# Side-chain swaps in a minibinder for PTS sugar transporter subunit IIB

The target is PTS sugar transporter subunit IIB from Oceanobacillus.

Target sequence: MIVEIRLDERLVHGQTMTNWMSFFGATHVLVVNEATANDPLQVTALKMAVTGNYKLLVTNTKKAADILNDERSKNFKIYVLCKTPQDVLELTQLVPGIKEVNLASYGRIEKANIPNRKELVSGQLIVDDEDLQTLREIESSGIKCVMHVLPATQRTKLNISALKH

Starting binder sequence: MSEEERRERRRLARVIRLILEYRGEPSEEIEEILAEIERQDDEEAIIKALQEAGFTKAEVELLLRALRRNQ

Co-folded model of the target and the binder:
């Protein structure tokens, strides 16, 4: 079962992922980004950074959806990490029944040099026009968008369609 | 240093940066670690510098095998 779908451009960093895994009682981490999955050095780095008894898989949205739609995935608590808003949108289109996504962190690195970028949430959610359209499409499909950086921090319900920049 | 050796050093620096970022090391400490590794002249010295930066011997060996396999 999917315990969370998290947008975080840094994917795995520090104790963040470990804290979330413990919070949900998750056993599997599914990293969903094709560019990451096709870079052997990034896959190696993720495998070396994710320690303990967690099982890690790095893959694209189509293969991730096949795994998550398989009835056998219901036997595991799966924490899903997406790198970009497009990864989230594609996954939610391929996997039925997703009710919520955690838009925790995006754009500080990926959009650092984009002249028309918008800070939907200062320092946490930075987007270009395409990203904004993607996030609005996720929301308009009936999926609740929240921002929840760490388990102990404030969980904020976002209203992407009401944000103006 | 040959151009090929420079390319290998850049790939090593990239993967070390990725690992340290994924582990949550502050950027300033990452840059200091990478600068120390860059100063080393041979593989044995690089291995020692990595171990001093907190990588286990097993991690260093796995990393170097993964680098060579991607060449």
């Amino acid at each position: 079962m999917i315990v969370e779908i998290r947008l975080d451009e840094r994917l795995v960093h520090g104790q963040t992922m470990t804290n979330w895994m413990s919070f949900f009682g998750a056993t599997h981490v599914l990293v969903v980004n094709e560019a990451t999955a096709n870079d052997p050095l990034q896959v190696t780095a993720l495998k070396m950074a994710v320690t303990g008894n967690y099982k890690l898989l790095v893959t694209n949205t189509k293969k991730a959806a096949d795994i998550l739609n398989d009835e056998r995935s219901k036997n595991f608590k799966i924490y899903v990490l997406c790198k970009t808003p497009q990864d989230v949108l594609e996954l939610t289109q391929l996997v039925p029944g997703i009710k919520e996504v955690n838009l925790a962190s995006y754009g500080r690195i990926e959009k650092a040099n984009i002249p028309n970028r918008k800070e939907l949430v200062s320092g946490q959610l930075i987007v270009d026009d395409e990203d904004l359209q993607t996030l609005r499409e996720i929301e308009s499909s009936g999926i609740k968008c929240v921002m929840h950086v760490l388990p102990a921090t404030q969980r904020t319900k976002l209203n992407i369609s009401a944000l103006k920049h | 240093m040959s151009e090929e050796e420079r390319r290998e050093r850049r790939r090593l620096a990239r993967v070390i940066r990725l690992i340290l970022e994924y582990r949550g090391e502050p950027s300033e400490e990452i840059e200091e670690i990478l600068a120390e590794i860059e100063r080393q002249d041979d593989e044995e010295a690089i291995i020692k510098a990595l171990q001093e930066a907190g990588f286990t011997k097993a991690e260093v060996e796995l990393l170097l095998r993964a680098l060579r396999r991607n060449q």

Every structure and outcome here is computed, and none has been confirmed by experiment.

## L18R

What happens when arginine replaces L18 in the binder's first helix?

Prediction: The design underperforms the starting binder in silico by a wide margin. L18 rests against target Q42 and A45, whereas the arginine variant cannot be placed reliably. A long, charged side chain probably fits poorly where leucine makes close nonpolar contact.

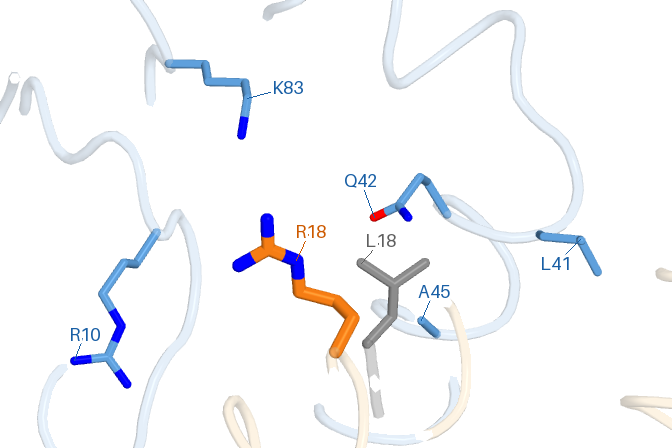
L18R near target L41, Q42 and A45, with the old side chain gray, the new one orange and target residues blue. Here and below, any dashes link polar atoms that lie close in one sampled model; the discussion ignores those that don't recur across predictions.

## R23A

How does the binder fare with R23, also in helix 1, shortened to alanine?

Prediction: The swap brings a large predicted loss. R23 hydrogen-bonds to the backbone of target M48 and lies against target A49. The variant's binding geometry is uncertain, but a methyl side chain cannot supply that bond and has far less reach.

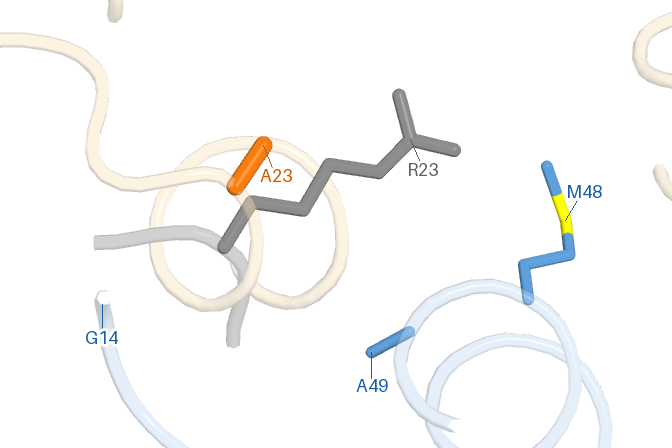
R23A with target G14, M48 and A49.

## G24T

What does threonine do in place of the binder's loop residue G24?

Prediction: It is disfavored by the calculation. G24 only grazes target G14, and the variant has no dependable placement, so contacts explain little. The loop may need a backbone shape that glycine adopts more easily.

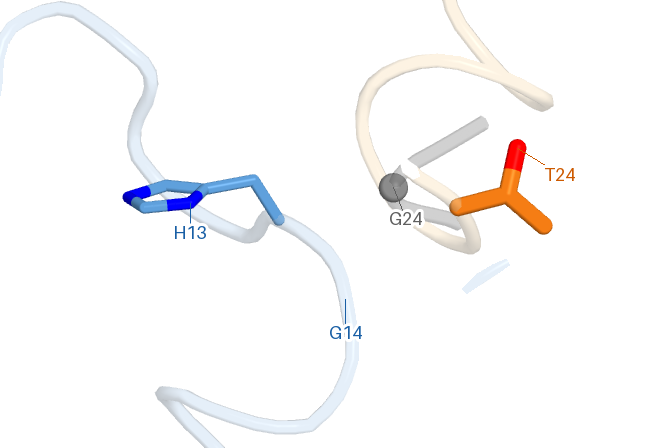
G24T overlaid on the earlier design's pose, beside target H13 and G14.

## Y22W

What follows from putting tryptophan at Y22 in the binder's first helix?

Prediction: This design underperforms in silico. Y22 nestles among target V12, A45, L46 and A49, and its backbone hydrogen-bonds to that of target G14. Where tryptophan would sit is unclear, but its double ring may be too bulky for this hydrophobic patch.

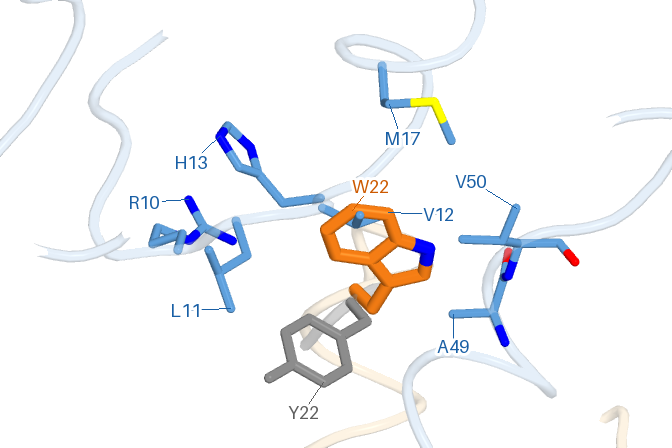
Y22W superimposed on the earlier design's pose, with target residues including V12, H13 and A49.

## Y22L

How does leucine compare with tyrosine at the same binder position?

Prediction: The calculation strongly disfavors it. No trustworthy arrangement of the complex emerges. Leucine is hydrophobic but shorter and not flat, so it probably cannot span target V12, A45, L46 and A49 as the ring does.

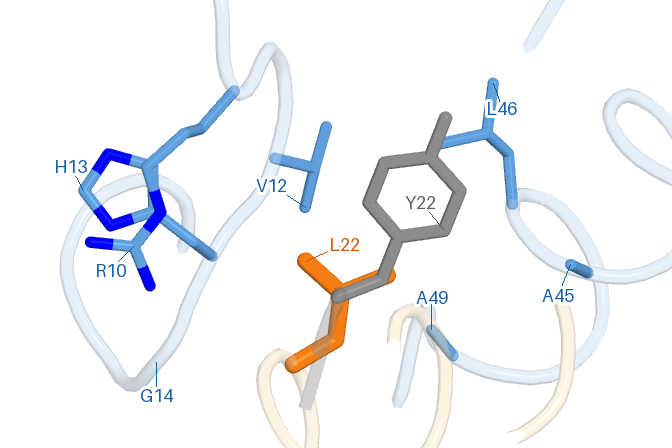
Y22L among target V12, G14, A45, L46 and A49.

## Y22F

What if binder Y22 becomes phenylalanine, the same ring without the hydroxyl?

Prediction: The result is a predicted loss. Phenylalanine could in principle cover the same hydrophobic patch, which suggests that the hydroxyl contributes. With the variant's placement in doubt, the contacts do not show how.

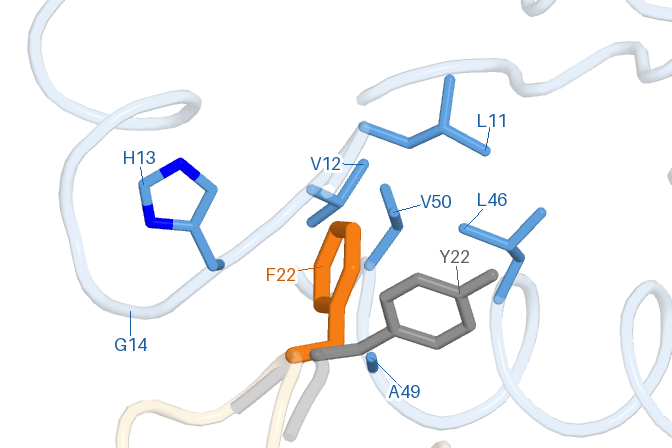
Y22F laid over the earlier design's pose, near target V12, G14, L46 and A49.

## E21A

What is the effect of alanine at E21 in the binder's first helix?

Prediction: The swap is disfavored by the calculation, and the starting binder remains the current lead. E21 just brushes target R10 and H13, and the variant's position is unresolved. Glutamate may offer a loose electrostatic attraction to R10 that alanine lacks.

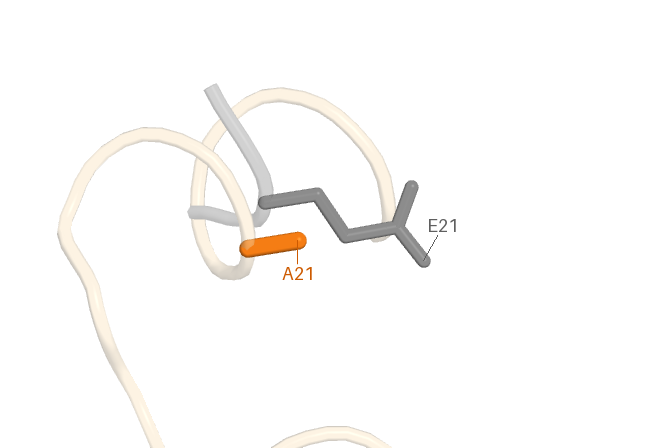
E21A, with no target residue close enough to draw.

## V15L

How does the binder respond when V15 in helix 1 becomes leucine?

Prediction: A large predicted gain makes this design the current lead. Valine contacts only target L41, while leucine also reaches target T44 and A45. Binder L18 gains contact with L41 as well. The longer nonpolar side chain appears to fill space against the target helix that valine leaves open.

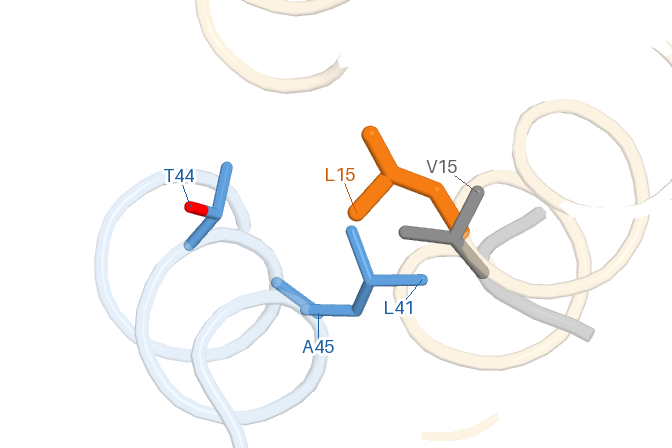
V15L with target L41, T44 and A45.

## Y22F alongside L15

With L15 carried forward, what does phenylalanine do in place of binder Y22?

Prediction: It underperforms the current lead heavily in silico. In the lead, Y22 also hydrogen-bonds to target Q42 and makes a backbone bond with target H13. F22 keeps the hydrophobic contacts and the backbone bond to target G14 but loses the Q42 and H13 bonds, and binder A66 parts from target T44. The hydroxyl likely holds the ring, and perhaps the whole binder, in register.

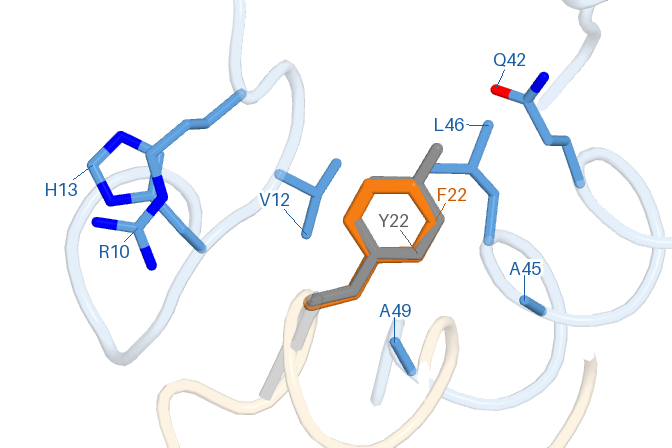
Y22F with target V12, H13, Q42, A45, L46 and A49.

## E59R

What comes of reversing the charge at E59, in the binder's fourth helix, with arginine?

Prediction: The predicted loss is large. E59 lies against target M48, whereas arginine only skims M48 and V50. Binder Y22 also loses contact with target A49, and binder A66 with target T44. The greater length or opposite charge may shift how the binder sits.

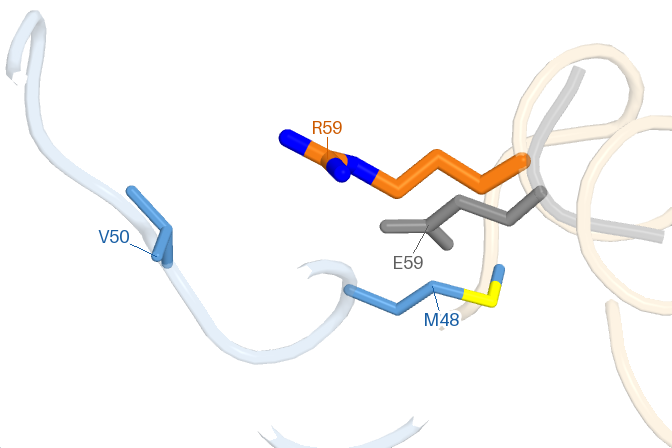
E59R beside target M48 and V50.

## E59D

And if binder E59 becomes aspartate instead?

Prediction: The design is about level with the current lead in silico, so E59 stays. Aspartate preserves the contact with target M48, suggesting that an acidic side chain of either length fits here.

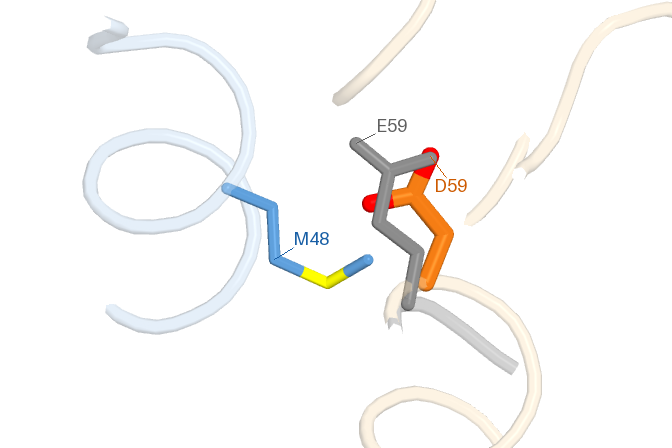
E59D next to target M48.

## Y22Q

How does glutamine fare in place of binder Y22?

Prediction: It is strongly disfavored by the calculation. Of tyrosine's contacts, Q22 retains only target A45 and the backbone bond to target G14. Binder R23 loses its hold on target M48 and A49, and a new backbone hydrogen bond between binder E21 and target R10 does not compensate. A polar group without the ring seems unable to cover this hydrophobic patch.

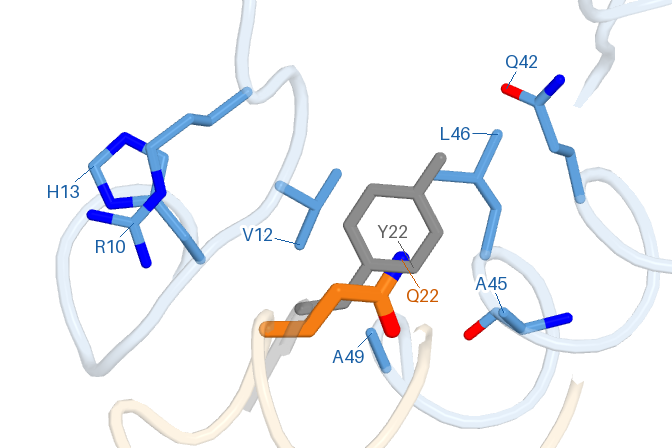
Y22Q amid target R10, V12, Q42, A45, L46 and A49.

## L18V

What does exchanging binder L18 for valine do?

Prediction: In silico, the design falls far below the current lead. L18 now touches target L41, Q42 and A45, while the valine variant finds no well-defined placement. Since arginine also fares badly here, the site probably needs both leucine's shape and its nonpolar character.

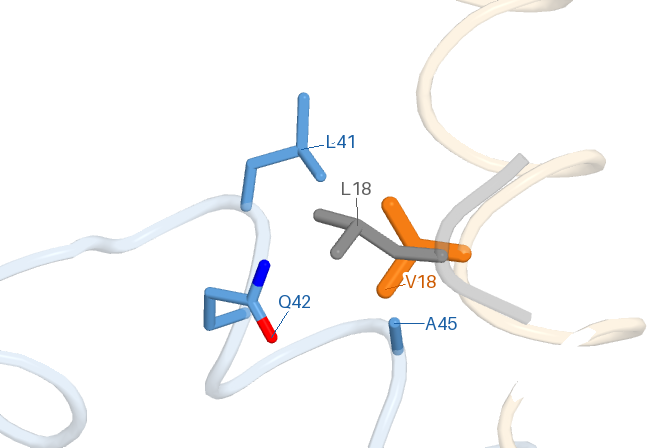
L18V with target L41, Q42 and A45.

## E21I

What happens with isoleucine at binder E21?

Prediction: A predicted loss follows. Glutamate makes glancing contact with target R10 and H13, and isoleucine with R10 alone. Such faint contacts explain little, though the losses with both alanine and isoleucine are consistent with a useful negative charge.

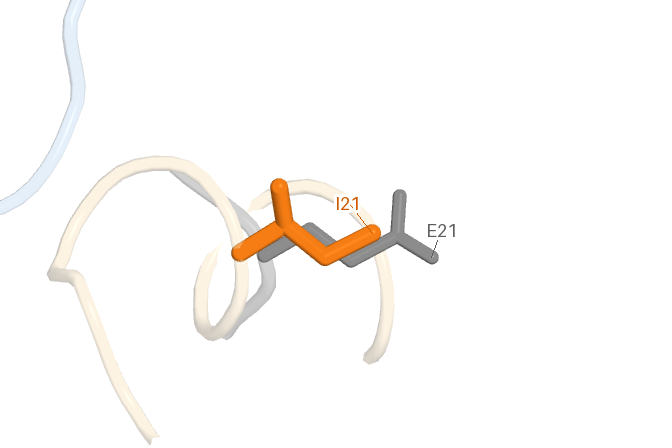
E21I, with no target residue near enough to be shown.

## I19M

How does methionine perform at I19 in the binder's first helix?

Prediction: It underperforms sharply in silico. I19 sits against target A45 and M48, and the variant's contacts cannot be assigned with confidence. Compact, branched isoleucine may fit this spot in a way that long, flexible methionine does not.

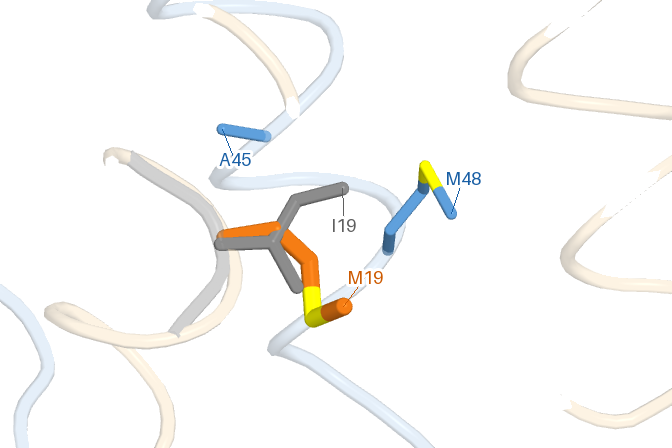
I19M beside target A45 and M48.

## L63I

What results when L63, in the binder's fourth helix, becomes its isomer isoleucine?

Prediction: The design outperforms the current lead in silico and takes its place. Both side chains contact target M48, so the contacts alone do not explain the gain. Branching nearer the backbone may give a closer fit to the methionine.

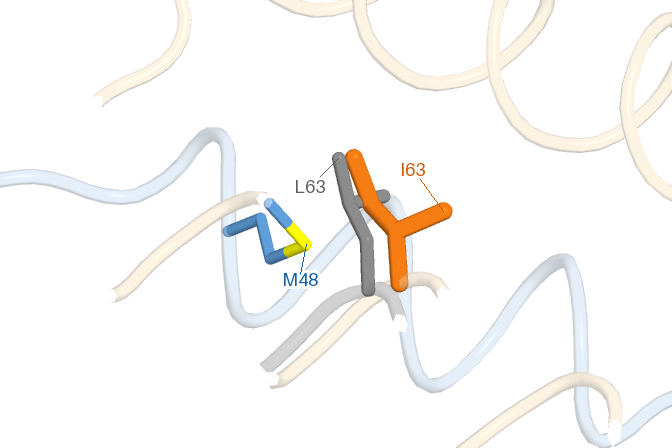
L63I with target M48.

## R23M

With L15 and I63 in place, what does methionine do at binder R23?

Prediction: The calculation disfavors it, and R23 is kept. Methionine still touches target A49 but loses the hydrogen bond to the backbone of target M48. Together with the alanine result, this suggests that arginine contributes through its polar tip as well as its length.

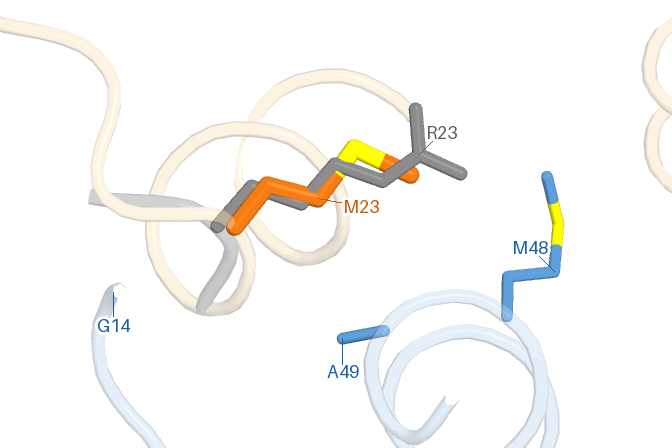
R23M near target G14, M48 and A49.

## The final design: V15L and L63I

The best design overall carries V15L and L63I. It far outperforms the starting binder in silico, and its interface is modelled with confidence.

Final sequence: MSEEERRERRRLARLIRLILEYRGEPSEEIEEILAEIERQDDEEAIIKALQEAGFTKAEVELILRALRRNQ

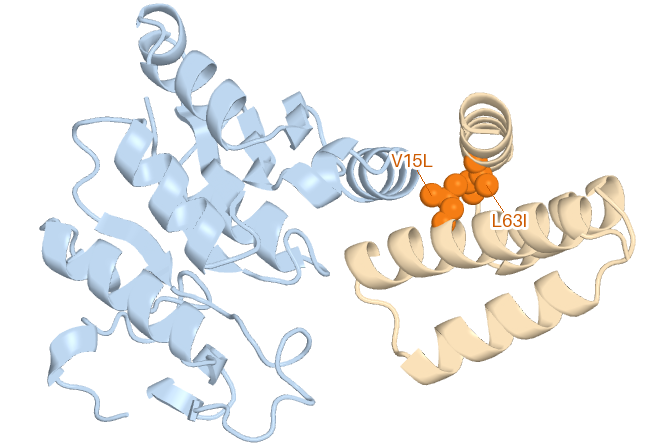
The whole final complex, with the target pale blue, the binder pale orange and the side chains changed by V15L and L63I as orange spheres.

## What this target wants from a binder

The predictions favor closely fitted nonpolar side chains along the target helix from L41 to A49. Binder helix 1 provides most of them, with leucine at 15 and 18 and isoleucine at 19. Tyrosine is preferred at binder position 22, where its ring covers target V12, A45, L46 and A49 and it hydrogen-bonds to target Q42. Arginine at 23 adds a bond to the target's M48 backbone.

On binder helix 4, the calculation favors isoleucine at 63 and accepts either acidic residue at 59, both against target M48. The final model also has a salt bridge from binder R14 to target D39, with binder A66 and N70 meeting target T44 and P40 respectively, though no swap tests these positions.

The predictions argue against shortening or charging binder L18, placing methionine at 19 or arginine at 59, and giving up the ring or hydroxyl of Y22 or the polar tip of R23. They also favor keeping binder E21 and G24, even though both lie at the fringe of the interface.